Q: What is the target, and where is its site?

A: It is glycine cleavage system H protein. The site spans several strands, with neighbouring loops and a little helix. All structures and outcomes here are model predictions, not experimental results.

Q: The target sequence is: MAEEYEVRITLYYTKEDTWARVMTDGTVRVGITDFAQKMLKEIVFVELPEVGSEVKQMQPFASAESIKSVSDIYSPISGKVKEVNANVIDEPSIINRDPYDAGWLVVIEPTKLEEELNNLLNADAYKALIKEKNR

The starting binder, a nanobody, is: DVQLVESGGGLVQAGGSLRLSCAASGFIISSATMKWGRQAPGKGREWVSGIYRGTDKTAYASSVKGRFTISRDNAKNTLYLQMNNLKPEDTALYYCAKRDLGSPGGDYWGQGTQVTVSS

Computed backbone of the complex, before any changes:
């Protein structure tokens, strides 16, 4: 039985277990990592912000709840919420099955993208971080 | 100022029913995602049920599904938890909470109301 957690090499990460995918149009897609969803176990409820809301890097903007625990979800980037994933509101377990693709949470129109990417972890740094958390 | 005040707890025999209330002030209850949690003696807090902002979409912990019903009365600005067919393992301090996205400090919680189910 492997205790491995998937980490995508093309994403940026926070130490609060969110990922950011910079899209070709300059927006940022956001979700929680495979590590986060496995630690939460079955997600039964999510709260996402309203479209048009402002979010700030490293501040809570959403939440995911399981029977075991509740987890605040911290934004990897500052900006304005452009889109929310209605599918995960309707069926939160999508996040458990597919945290990096179908399980995305929001799309952010960033305000300080290049500056704030410098504050994020790459995949190697995030992999090292979750090894320490899992000890 | 957000305030949440739970009431309706008490001592009840197994198989019985209780309805918990959570009177909310400082915000409009229908505009917020609300939830119930509980903490049994010697255990961590667990999520019981939630109701999504602006809709009647609800969700329940598997241990209470079919027995508990979350609801709200917008005119009274009050959240409810109807608990039927109570079991001794439902004994806990029950809290309501308002989810506060985007604010430091997270959710607002009430002080709780004790439910004790005797066998």
């Amino acid at each position: 039985m492997a205790e491995e957690y998937e980490v995508r090499i093309t994403l940026y990460y926070t130490k609060e277990d969110t990922w950011a995918r910079v899209m070709t149009d300059g927006t940022v897609r956001v979700g929680i990592t495979d590590f986060a969803q496995k630690m939460l176990k079955e997600i039964v409820f999510v709260e996402l912000p309203e479209v048009g809301s402002e979010v700030k890097q490293m501040q809570p903007f959403a939440s995911a709840e399981s029977i075991k625990s509740v987890s605040d979800i911290y934004s990897p980037i500052s900006g304005k919420v452009k889109e929310v994933n209605a599918n995960v509101i309707d069926e939160p377990s999508i996040i458990n099955r597919d945290p990096y693709d179908a399980g995305w949470l929001v799309v952010i129109e960033p305000t300080k993208l290049e500056e704030e990417l410098n504050n994020l972890l790459n995949a190697d740094a995030y992999k090292a971080l979750i090894k320490e958390k899992n000890r | 100022d957000v305030q949440l005040v739970e009431s309706g707890g008490g001592l009840v025999q197994a198989g019985g029913s209780l309805r918990l209330s959570c009177a909310a002030s400082g915000f409009i209850i229908s505009s917020a995602t609300m939830k119930w949690g509980r903490q049994a003696p010697g255990k961590g807090r667990e999520w019981v049920s939630g109701i999504y902002r602006g809709t009647d979409k609800t969700a329940y912990a598997s241990s209470v599904k079919g027995r508990f019903t979350i609801s709200r009365d917008n005119a009274k600005n009050t959240l409810y938890l109807q608990m039927n067919n109570l079991k001794p393992e439902d004994t806990a301090l029950y809290y309501c909470a308002k989810r506060d996205l985007g604010s430091p400090g997270g959710d607002y919680w009430g002080q709780g109301t004790q439910v004790t189910v005797s066998s």

How are they numbered?

A: Sequentially along each chain, without an antibody numbering scheme.

Q: Trial 1 is S103V, in CDR3. How does predicted binding compare with the start?

A: It is predicted to be far better, making this the running best. The start has no reliable pose, whereas this variant settles on the target. Binder Val103 only grazes target Pro60 and Asp72, so its contacts hardly explain the gain.

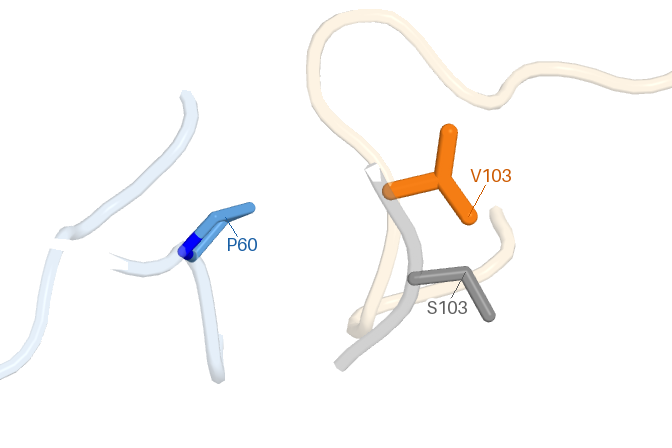
S103V near target Pro60, with the old side chain gray, the new one orange and the target blue. Here and below, any dashes link polar atoms that lie close in one sampled model; the text goes by what most predictions agree on, which may be fewer bonds.

Q: Trial 2 combines R99K, V103L and D107L in CDR3. Do they raise predicted binding?

A: They do, and all three carry forward. Binder Lys99 keeps arginine's contact with target Val70 and salt bridge to Asp72, and adds Ser63. Binder Leu103 still only grazes the target, and Leu107 has no lasting contact. Elsewhere, binder Lys35 gains packing against target Phe45 and a salt bridge to Glu47. No single mutation can take the credit.

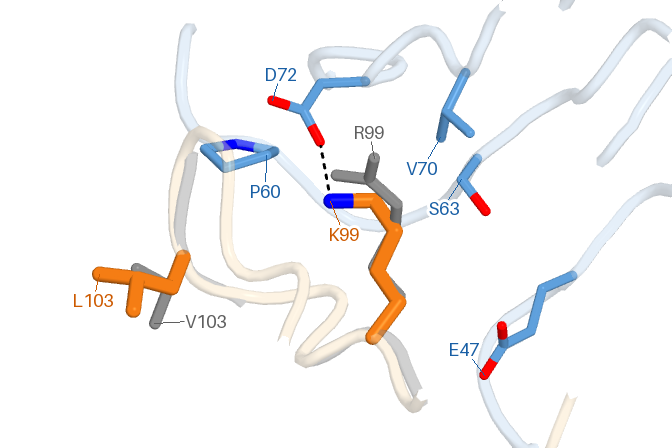
R99K and V103L, with target Pro60, Ser63, Val70 and Asp72.

Q: Trial 3 brings K35Y in CDR1, Y52L in CDR2 and L103V. Do they weaken the modelled interaction?

A: Yes, greatly. Binder Tyr35 trades lysine's salt bridges to target Glu47 and Glu65 for a hydrogen bond to Glu65. Binder Leu52 meets target Phe45 and Glu47 but loses Val46 and Ile89, while binder position 103 stays peripheral. Either set of losses could matter.

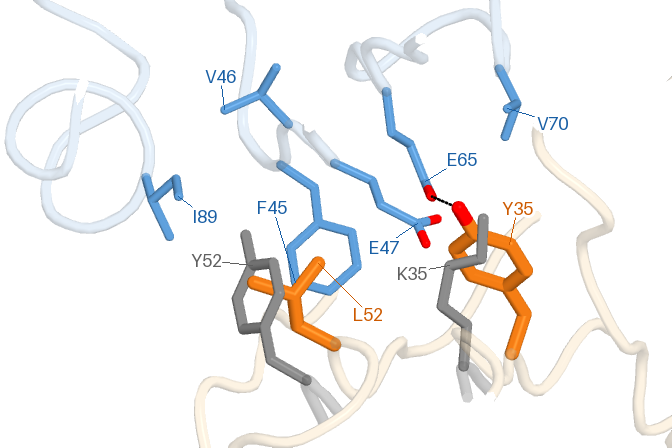
K35Y and Y52L, with target Phe45, Val46, Glu47, Glu65 and Ile89.

Q: In trial 4, should I expect K35Y alone to leave binding intact, or change it?

A: Expect a large change for the worse. Binder Tyr35 still lies against target Phe45 and Glu65, but a neutral ring cannot form salt bridges, which probably suits this acidic patch poorly. Binder Trp47 also loses target Ile67, and binder Tyr52 loses its hydrogen bond to target Val46.

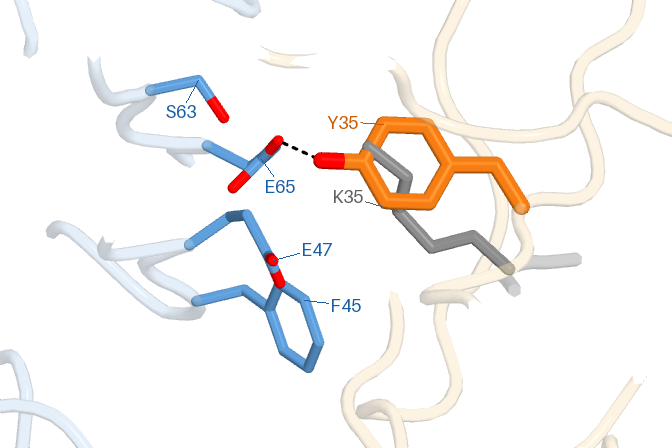
K35Y, with target Phe45, Glu47, Ser63 and Glu65.

Q: Does trial 5, G50A in CDR2, weaken or strengthen the predicted association?

A: It weakens it sharply. Binder Ala50 presses against target Phe45, which glycine only brushes. Meanwhile binder Lys35 loses its salt bridge to target Glu47, and binder Trp47 loses target Ile67. Even a methyl group may crowd this spot.

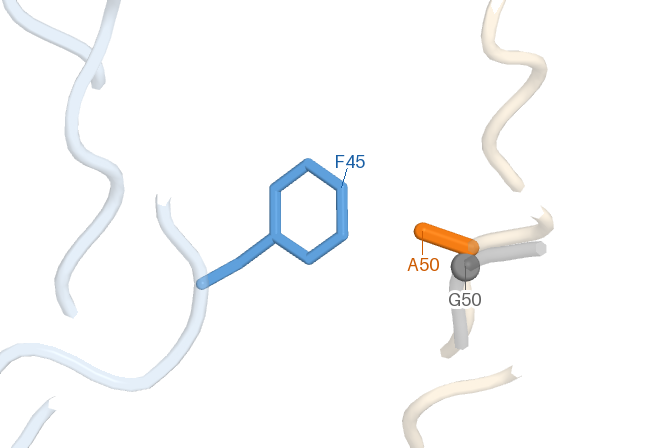
G50A, with target Phe45.

Q: Frankly, is trial 6, L101M in CDR3, bad news for predicted binding?

A: Yes, it suffers badly, and no reliable pose remains. Binder Leu101 nestles against target Glu47, Phe61 and Ala62, with a hydrogen bond between its backbone and Phe61's. The longer, more flexible methionine may fit less snugly than branched leucine.

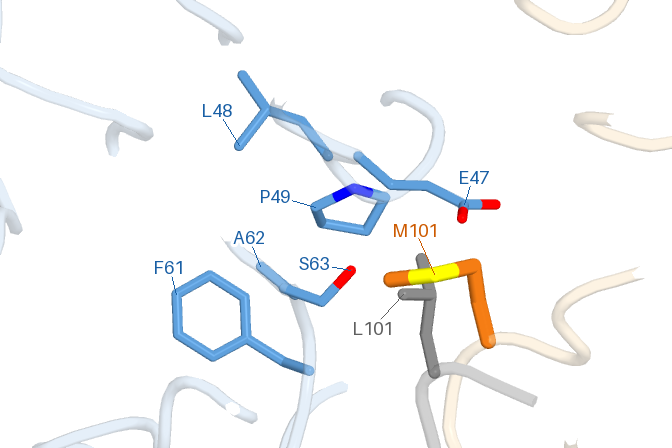
L101M, with target Glu47, Leu48, Phe61 and Ala62.

Q: Following Y52R in trial 7, how does the binder compare with the running best?

A: It is predicted to bind far worse, and its placement is uncertain. Binder Tyr52 rests on target Phe45, Val46 and Ile89 and hydrogen-bonds to Val46's backbone. Charged arginine seems a poor match for that nonpolar patch.

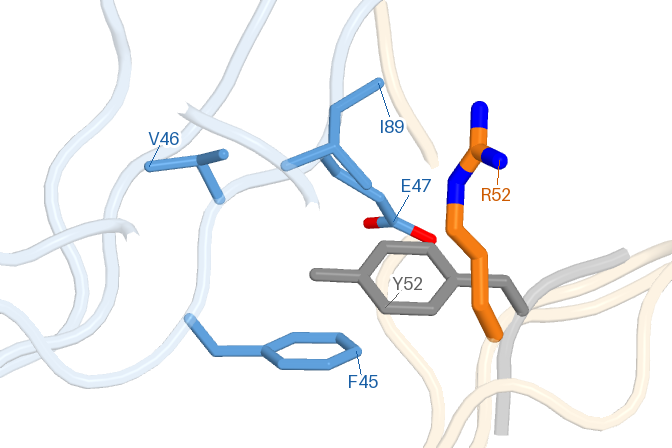
Y52R, with target Phe45, Val46, Glu47 and Ile89.

Q: For trial 8, say whether Y52F raises predicted binding.

A: It doesn't; it lowers it steeply, leaving no dependable pose. Phenylalanine keeps the ring but lacks the hydroxyl, suggesting that the hydrogen bond to target Val46 matters alongside packing.

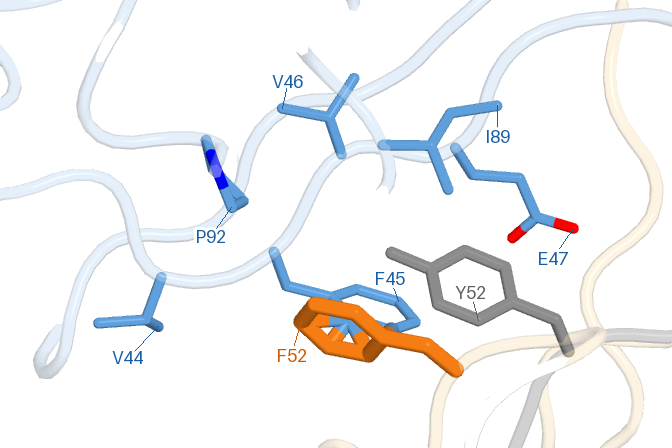
Y52F, with target Val44, Phe45, Val46 and Ile89.

Q: Trial 9 joins Y52I, L101M and G102D. Do they weaken the computed interaction?

A: Yes, severely, and the pose is unresolved. Binder Ile52 lacks tyrosine's ring and hydroxyl, and Asp102 adds charge where glycine skims target Pro60. L101M already fares badly alone, so the others' shares are unclear.

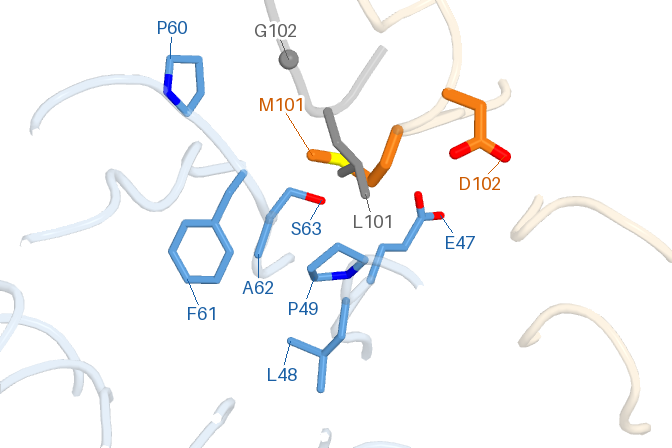
L101M and G102D, with target Glu47, Pro60, Phe61 and Ala62.

Q: Should I expect G102I, in trial 10, to change binding?

A: Expect it to stay about the same, so the running best keeps glycine. Either residue at this CDR3 position only skims target Pro60, suggesting spare room. Binder Lys35 loses its salt bridge to target Glu47, so that particular bridge may be dispensable.

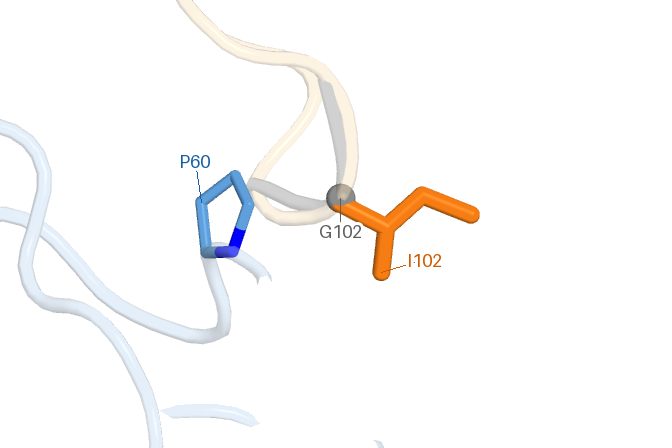
G102I, with target Pro60.

Q: Does K35L, trial 11, weaken or strengthen the modelled association?

A: It weakens it greatly, with no trustworthy pose. Leucine could offer target Phe45 a nonpolar surface but, like tyrosine, brings no charge for Glu47 or Glu65. Both replacements point to a need for positive charge here.

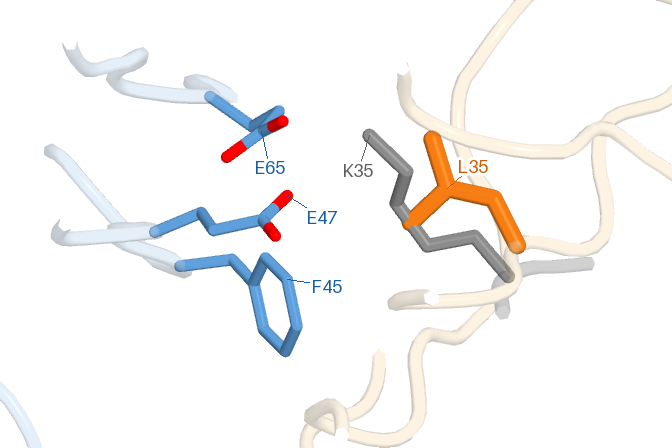
K35L, with target Phe45, Glu47 and Glu65.

Q: Is trial 12, I29F in CDR1, bad news for predicted binding?

A: No, good news: predicted binding rises, and Phe29 joins the running best. Neither side chain holds a contact with the target. Binder Trp47 gains packing against target Glu65 as binder Lys35 gives it up, and binder Lys57 leaves target Ile89. These shifts don't clearly explain the gain; an effect on loop shape is possible.

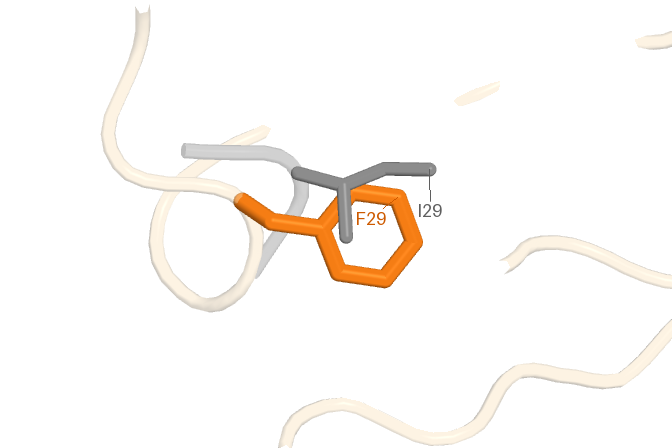
I29F, with no target residue close enough to draw.

Q: After A59K in CDR2, how does trial 13 compare with the running best?

A: It is predicted to bind far worse and cannot be placed reliably. Binder Ala59 sits against target Phe45, where a long, charged lysine probably lacks room.

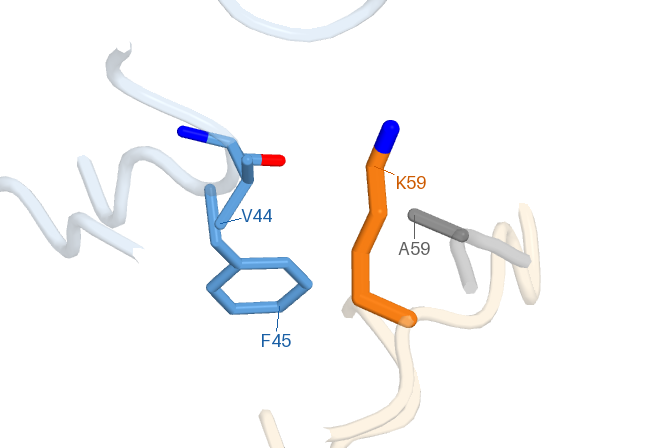
A59K, with target Val44 and Phe45.

Q: Say whether trial 14, with T33R in CDR1 plus G50Y and Y52V, raises predicted binding.

A: It doesn't; it lowers it greatly, and no clear pose emerges. Binder Thr33 lies against target Phe45 and Glu47, with binder Gly50 also beside that ring. Enlarging both may crowd it, while valine cannot supply tyrosine's hydrogen bond. These effects cannot be separated.

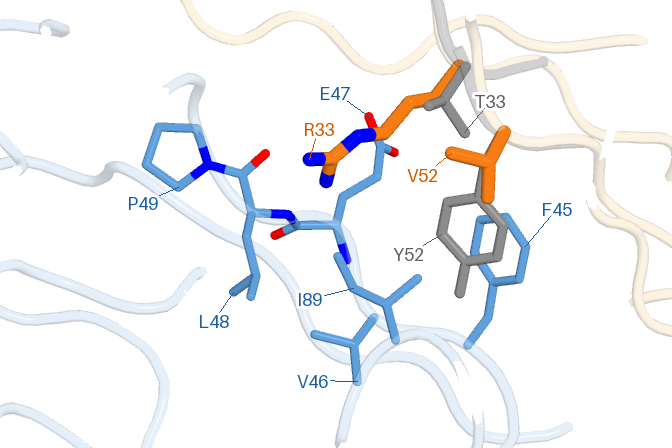
T33R and Y52V laid onto the earlier design's pose, with target Phe45, Val46, Glu47 and Ile89.

Q: Trial 15 makes K99R, L101F and P104Y in CDR3. Does the predicted interaction weaken?

A: Yes, by a lot, and the pose shifts. Binder Arg99 keeps the salt bridge to target Asp72 but loses Ser63 and Val70. Binder Phe101 reaches target Pro60 but loses Leu48 and the backbone bond to Phe61. Binder Tyr104 gives up proline's contact with target Pro60, and binder Trp47 loses target Ile67. The combined bulk may displace the loop, and new contacts elsewhere apparently don't compensate.

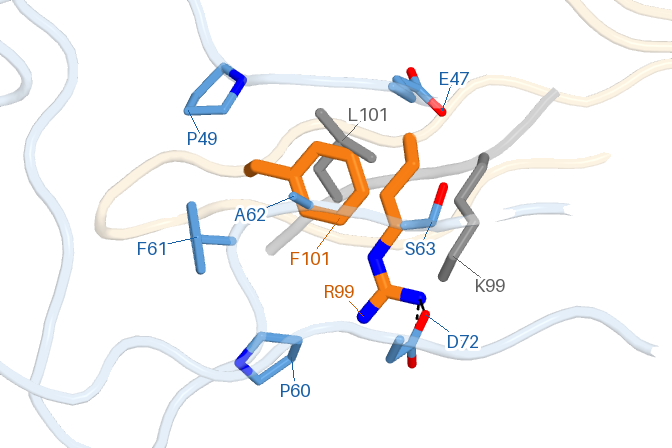
L101F and K99R, with target Pro60, Phe61, Ser63 and Asp72.

Q: Should I expect Y52L alone, in trial 16, to leave binding intact?

A: Expect it to become much worse, with no settled pose. Leucine is nonpolar but has neither a ring for target Phe45 nor a hydroxyl for Val46's backbone. Every replacement tried here is consistent with tyrosine supplying both shape and a hydrogen bond.

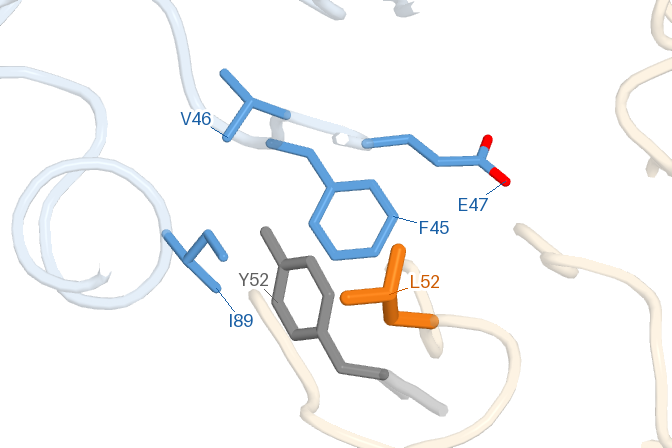
Y52L, with target Phe45, Val46, Glu47 and Ile89.

Q: Which design ranks best overall?

A: The one from trial 12, predicted to bind far better than the start, with a confidently modelled interface. Relative to the start, it carries I29F, R99K, S103L and D107L.

Its sequence is: DVQLVESGGGLVQAGGSLRLSCAASGFIFSSATMKWGRQAPGKGREWVSGIYRGTDKTAYASSVKGRFTISRDNAKNTLYLQMNNLKPEDTALYYCAKKDLGLPGGLYWGQGTQVTVSS

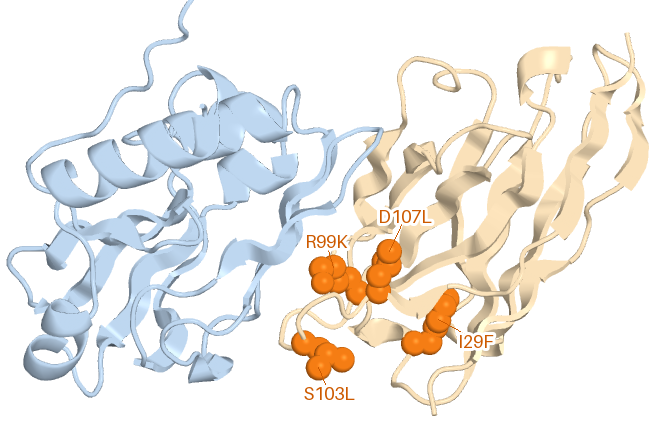
The final complex, with the target pale blue, the binder pale orange and side chains that differ from the start as orange spheres.

Q: What does this target want from a binder?

A: The predictions favor a close fit around target Phe45, made by binder Thr33, Lys35, Trp47, Tyr52 and Ala59, with Gly50 leaving room. They favor tyrosine at binder position 52 and leucine at 101, each combining packing with a hydrogen bond to the target's backbone.

They also favor positive charges facing the target's acidic residues: binder Lys35 pairs with target Glu47 and Glu65, and binder Lys99 with target Asp72. Binder Arg53 and Lys57 pair with target Glu50 and Asp90 respectively, though no trial tests them or Trp47. Away from the main contacts, the predictions favor phenylalanine at binder position 29 and a nonpolar residue at 103, while 102 tolerates isoleucine.

The binder changes they disfavor are adding bulk at 50 or 59, removing the charge at 35, and replacing Tyr52 or Leu101, even with similar residues.